The target is a DUF4296 domain-containing protein from an unclassified Flavobacteriales bacterium, or possibly one domain of it.

Target sequence: MFNKFIFILSILLFLSCSSSQNELPEGILTHEELVPVLTDIEIAQGYLKIKSSIDDSLFRSKAFQENHYIYIFKKHNITEEQFNNNIAYYSMYPEEMEKIYNDVIIAISQEQANHH

Starting binder sequence: SVSEERLEELMEQLSSLLERVEEIGDEIEALVARDDDDDDDDDDDEEELRQGIYAYADVKARVRLLQNVIEELAQ

The two are predicted to dock like this:
Amino acid sequence: MFNKFIFILSILLFLSCSSSQNELPEGILTHEELVPVLTDIEIAQGYLKIKSSIDDSLFRSKAFQENHYIYIFKKHNITEEQFNNNIAYYSMYPEEMEKIYNDVIIAISQEQANHH
Amino acid sequence: SVSEERLEELMEQLSSLLERVEEIGDEIEALVARDDDDDDDDDDDEEELRQGIYAYADVKARVRLLQNVIEELAQ
Repeated sequence: MFNKFIFILSILLFLSCSSSQNELPEGILTHEELVPVLTDIEIAQGYLKIKSSIDDSLFRSKAFQENHYIYIFKKHNITEEQFNNNIAYYSMYPEEMEKIYNDVIIAISQEQANHH
Repeated sequence: SVSEERLEELMEQLSSLLERVEEIGDEIEALVARDDDDDDDDDDDEEELRQGIYAYADVKARVRLLQNVIEELAQ
């Protein structure tokens, strides 16, 4: 009798924890994980704008730009395919994507302040 | 009607941000052209290019944010 009540209470607590974390499909990053990836991508686009202004044919090439994104994906332990799946997923949820980009803007400002 | 007025306002803001992206891009191109032609070691040129990177990134991220606000409202 007493053990059954404790067992039921434990199940309720366990279910509570599970529901807060298991809404995302496999391979989809959380808000917290995606913000740093997008921050690096936005900063890289600024860098690529400079490089394309210096040498138009090489730096504007698809292969050169893909090499910069490959570095970012490697840094964050994701593939280009996984990243594209994340963009496709979050494009269906513009409210969530808005929140993500609000934090990306903050992160860009913090990165600028951290570089001398 | 209220939703339509807000959507039009947001579309005007998006257009303005896209113009700012072009303006910052042109400033970056101008800085690169000046630095490439000039043989001085002006530390301000390097700082201006760095500021350009972050300004470009910031405005493009704001474009993305606003595009999602518009899409959310248009649904």

The site is mostly helical and draws on two stretches of the target, Glu42 to Ile54 and Pro94 to His115. The 75-residue minibinder meets it mainly through its second helix, where each replacement lies unless noted. All structures and binding effects here are predicted by computation, and none is measured. Each candidate is compared with the baseline, the best design so far.

With phenylalanine in place of Tyr54, does predicted binding go up, go down or stay flat? Up. Either ring rests against target Ile43, Glu111 and Gln112, so the hydroxyl appears dispensable. Nearby, binder Arg50 gains a hydrogen bond to the backbone of target Glu111. Phe54 enters the baseline.

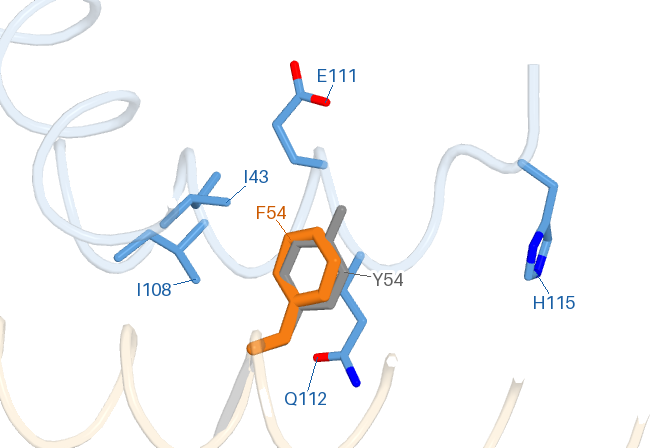
Phenylalanine (orange) in place of Tyr54 (gray), with target Ile43, Glu111 and Gln112 (blue). Dashes in these pictures mark polar contacts in a single prediction; the text follows the consensus of the predictions, so the two can differ.

In brief, what is the predicted consequence of aspartate in place of Asn68? A steep decline. The residue loses target Pro94 while staying against Met97 and Glu98, whose negative charge probably repels the new carboxylate. Asn68 stays.

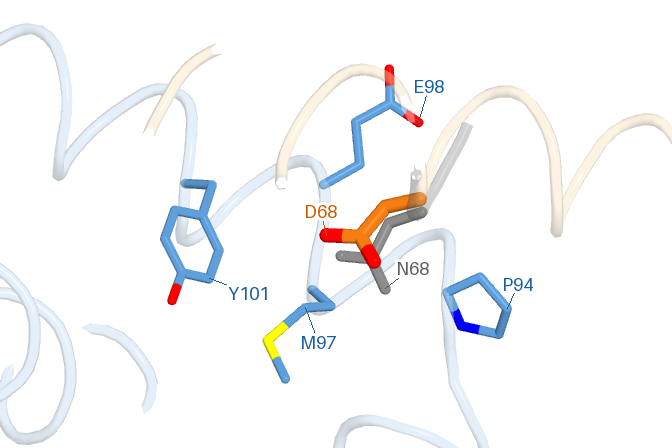
Aspartate in place of Asn68, with target Pro94, Met97 and Glu98.

With lysine in place of Arg64 and alanine in place of Asn68, is the binder expected to hold on as well as before? Yes, and even better. Lys64 keeps target Tyr101 but gives up a salt bridge to Glu42, while Ala68 keeps target Met97 and Glu98 but loses Pro94. These losses do not explain the gain, though alanine's preference for helices may contribute. Both replacements are carried forward.

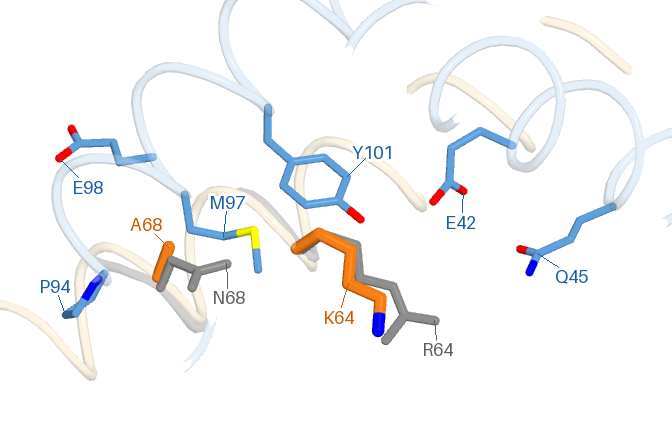
Lysine in place of Arg64 and alanine in place of Asn68, with target Glu42, Met97, Glu98 and Tyr101.

Is a candidate with glutamate in place of Ala57 and leucine in place of Glu72 predicted to bind better, worse or the same? Far worse, with no reliable bound arrangement. Ala57 fits against target Glu42, Ile43 and Ile108, where glutamate could bring crowding and repulsion. Glu72 lies by target Pro94 and Glu95, and its replacement may share the blame. Neither is kept.

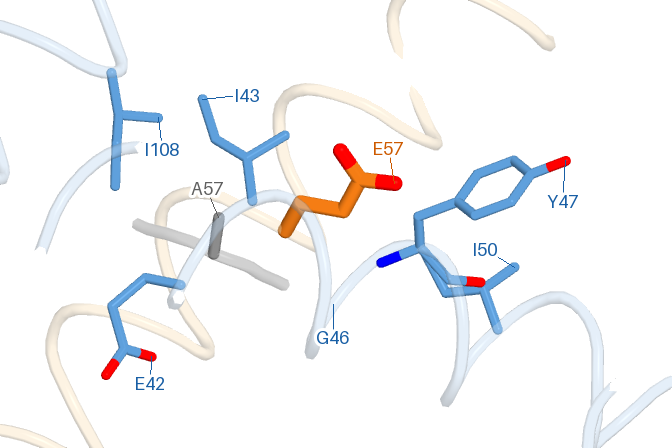
Glutamate in place of Ala57, with target Glu42, Ile43 and Ile108.

Suppose the binder has isoleucine in place of Leu65: what happens to binding? It is predicted to weaken. Contact with target Tyr101, Asn102 and Ile105 survives, but contact with Glu98 goes. Branching closer to the backbone may suit this helical position less well, and Leu65 remains.

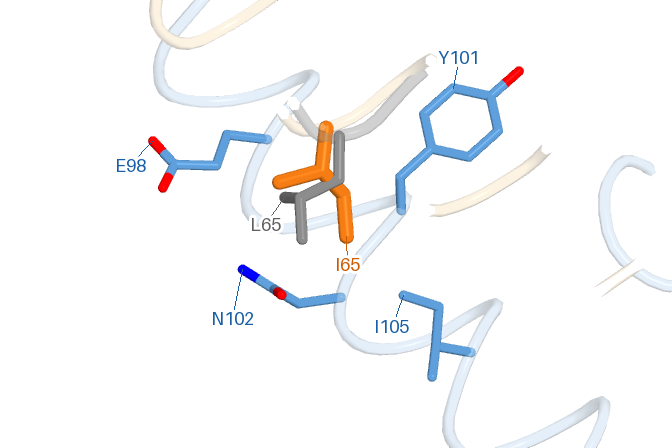
Isoleucine in place of Leu65, with target Glu98, Tyr101, Asn102 and Ile105.

Does glutamate in place of Tyr56 compromise, preserve or improve predicted binding? It compromises it severely, and the binder cannot be placed with confidence. The tyrosine covers target Gln45, Gly46 and Lys49. Glutamate presumably cannot substitute for that broad surface, even with a lysine nearby. The baseline stands.

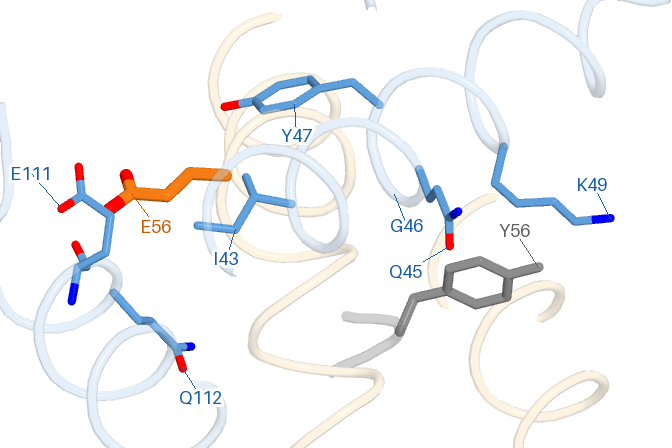
Glutamate in place of Tyr56, laid onto the baseline's pose beside target Gln45, Gly46 and Lys49.

Up, down or flat: where does methionine in place of Ile53 take computed binding? Up. Methionine retains target Gly46, Tyr47 and Ile50 and also reaches Ile43, suggesting that a longer, flexible chain fills this hydrophobic patch better. Binder Lys60 also gains a hydrogen bond to target Gln45. Met53 joins the baseline.

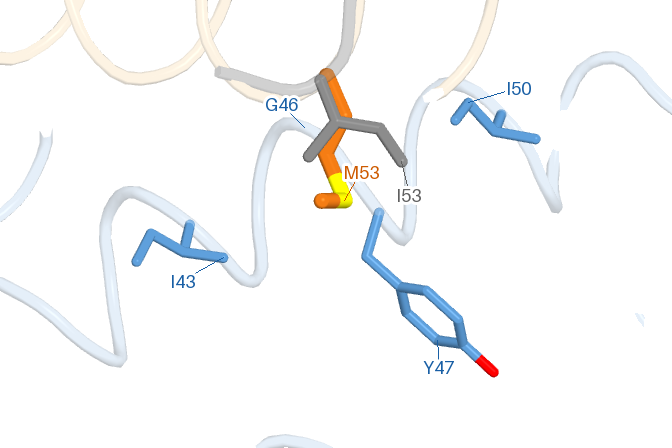
Methionine in place of Ile53, with target Ile43, Gly46, Tyr47 and Ile50.

What few words describe the predicted effect of phenylalanine in place of Tyr56 with leucine in place of Ala61? A large decline, leaving no dependable model of the complex. The first removes a hydroxyl from the ring lying on target Gln45, Gly46 and Lys49, and the second adds bulk beside target Glu42. Crowding is plausible, but the effects cannot be separated. Both are dropped.

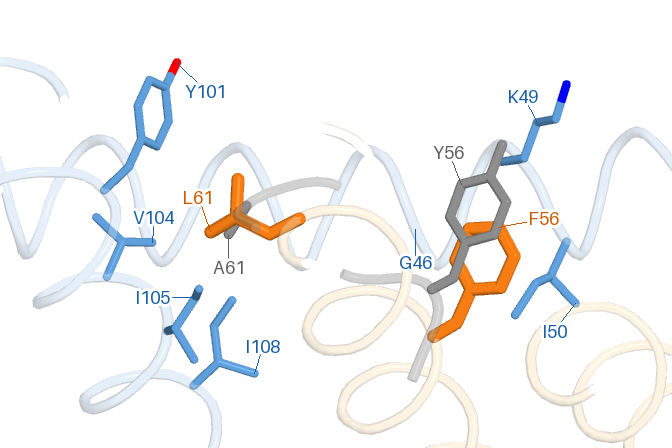
Phenylalanine in place of Tyr56 and leucine in place of Ala61, with target Gly46, Lys49, Tyr101 and Ile105.

Given phenylalanine in place of Gln51 and lysine in place of Glu72, does the modelled binder hold on as well? Yes, about as well. Lys72 turns a like-charge encounter with target Glu98 into a salt bridge. However, Phe51 only grazes target Gln112, to which glutamine makes a hydrogen bond, and binder Met53 loses target Ile43. Gain and loss may cancel, and the baseline is unchanged.

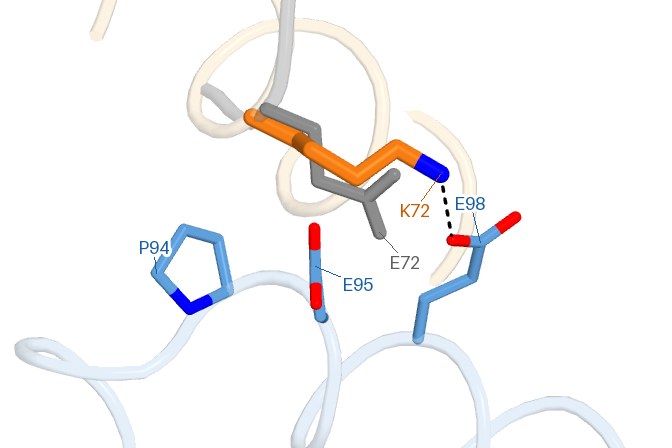
Lysine in place of Glu72, with target Pro94, Glu95 and Glu98.

Is arginine in place of Lys64 better, worse or the same for predicted binding? About the same. Both long, positive side chains lean on target Tyr101. This reversal hints that the earlier paired gain owes more to Ala68. Lys64 is retained.

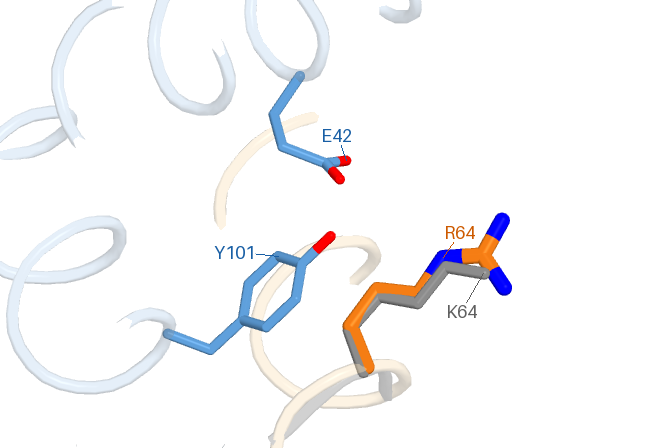
Arginine in place of Lys64, with target Glu42 and Tyr101.

What happens if the binder takes proline in place of Met53 and arginine in place of Lys64? Predicted binding weakens greatly, and no convincing complex emerges. Since Arg64 alone changes little, proline is the likely cause: it can distort the helix and lacks methionine's reach across target Ile43, Gly46, Tyr47 and Ile50. The candidate is set aside.

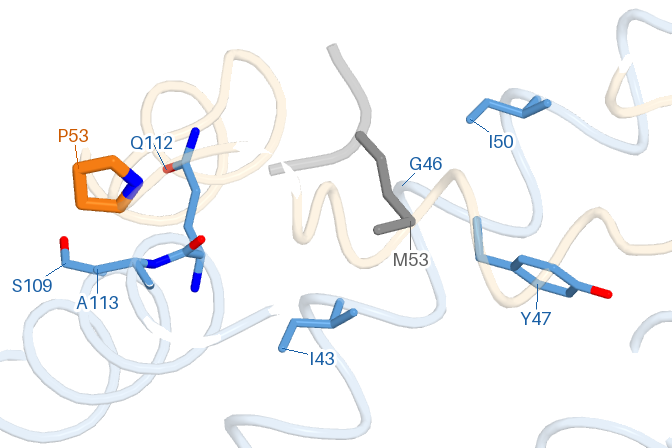
Proline in place of Met53, laid onto the baseline's pose beside target Ile43, Tyr47 and Ile50.

Does valine in place of Ile28, with isoleucine in place of Glu72, help, harm or preserve predicted binding? It harms it. In the first helix, the shorter Val28 keeps target Ile50 but loses Lys49. Ile72 removes a negative charge beside target Glu95 and Glu98, yet hydrogen bonds to target Gln45 and Gln112 disappear elsewhere. Neither replacement can be singled out, and neither is adopted.

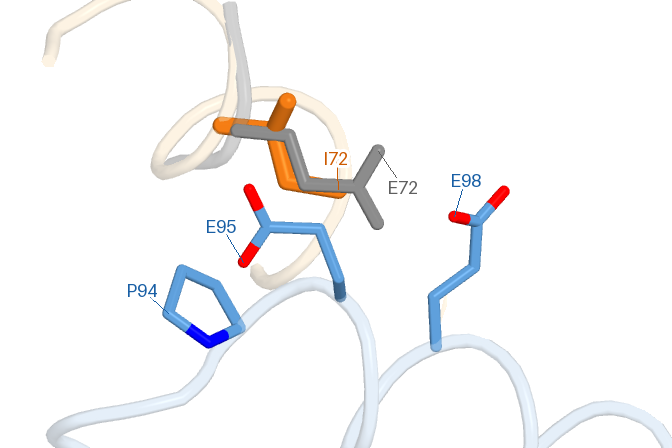
Isoleucine in place of Glu72, with target Pro94, Glu95 and Glu98.

With isoleucine in place of Tyr56, is expected binding up, down or flat? Down. The side chain trades target Gln45 for Ile50, and the salt bridge to target Lys49 passes from binder Glu29 to Glu22. A branched hydrophobic group seems only a partial substitute for the ring, so Tyr56 stays.

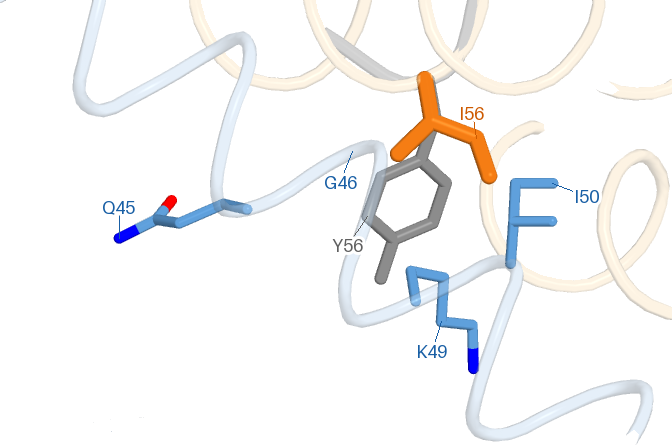
Isoleucine in place of Tyr56, with target Gln45, Gly46, Lys49 and Ile50.

In short, what is predicted for glutamine in place of Leu49 with glutamate in place of Tyr56? A sharp decline, with the binder's position left uncertain. Glu56 already does this alone, so any cost of making the leucine's contact with target Ile50 polar is hidden. Both are discarded.

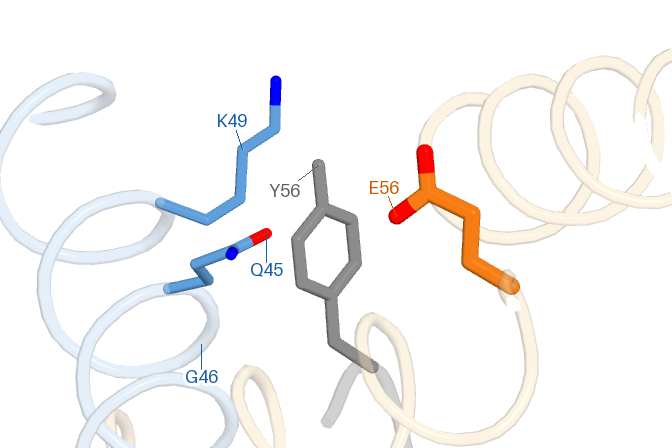
Glutamate in place of Tyr56, overlaid on the baseline's pose with target Gln45, Gly46 and Lys49.

With asparagine in place of Met53, is the binder expected to grip as well as before? No, far less well, and it finds no trustworthy placement. A short polar amide is probably a poor partner for target Ile43, Tyr47 and Ile50. Met53 remains.

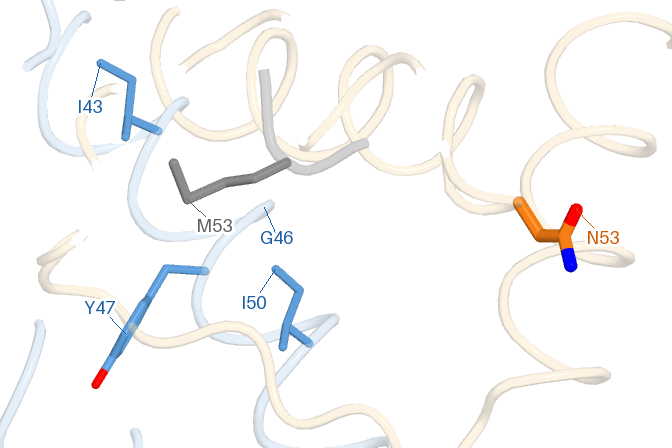
Asparagine in place of Met53, laid onto the baseline's pose beside target Ile43, Tyr47 and Ile50.

Does proline in place of Ala68 make computed binding better, worse or the same? Far worse. Proline keeps target Met97 and exchanges Glu98 for Pro94, while distant contacts with target Ile43 and Gln45 are lost. A disturbed helix could explain such far-reaching effects. Ala68 is kept.

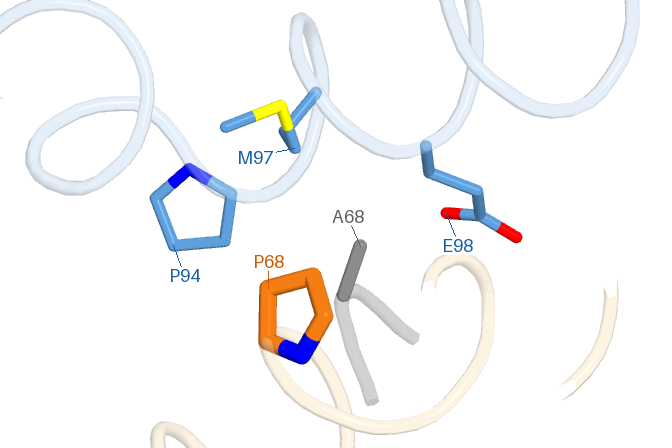
Proline in place of Ala68, with target Pro94, Met97 and Glu98.

Suppose tyrosine stands in place of Ala61: how does binding respond? It is predicted to weaken greatly, with no credible bound structure. Alanine sits against target Glu42, apparently with too little room for a ring, which also fits the earlier candidate containing Leu61. Ala61 stays.

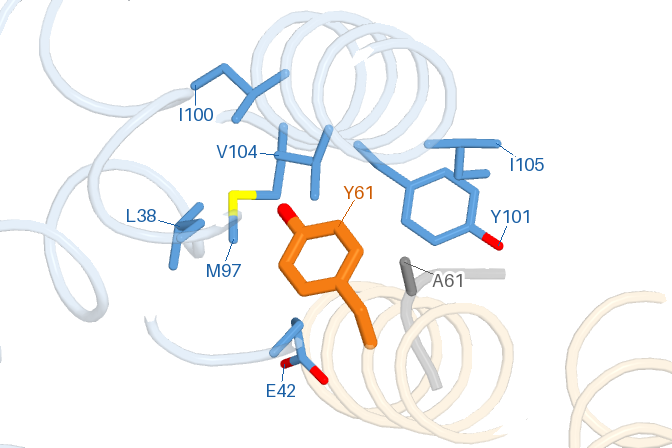
Tyrosine in place of Ala61, with target Glu42, Tyr101 and Val104.

The best design overall carries Met53, Phe54, Lys64 and Ala68. Its interface is confidently modelled, and it is predicted to bind far better than the start.

Final sequence: SVSEERLEELMEQLSSLLERVEEIGDEIEALVARDDDDDDDDDDDEEELRQGMFAYADVKARVKLLQAVIEELAQ

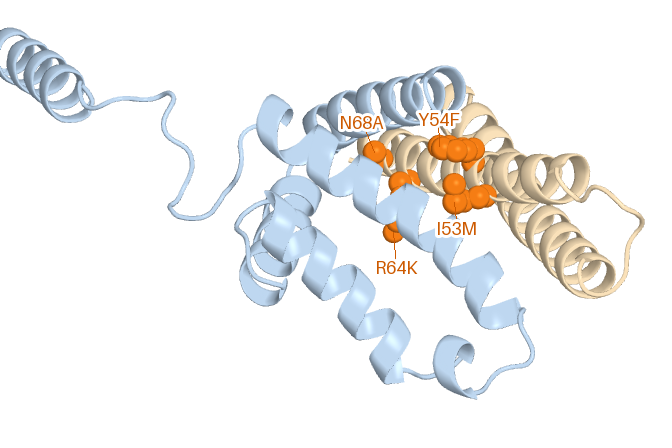
The final complex, with the target pale blue, the binder pale orange and the replaced side chains as orange spheres.

Against this target, the predictions favor an unbroken binder helix with a hydrophobic face: methionine at 53 for the patch around target Ile43 and Tyr47, phenylalanine at 54, tyrosine at 56 over target Gly46, and leucine at 65 against target Tyr101 and Ile105. They favor alanine at binder positions 61 and 68, and probably at 57, while 64 accepts either lysine or arginine. They disfavor proline in this helix, a short polar residue at 53, loss of the ring at 56, bulk at 61, and negative charge at 56 or 68.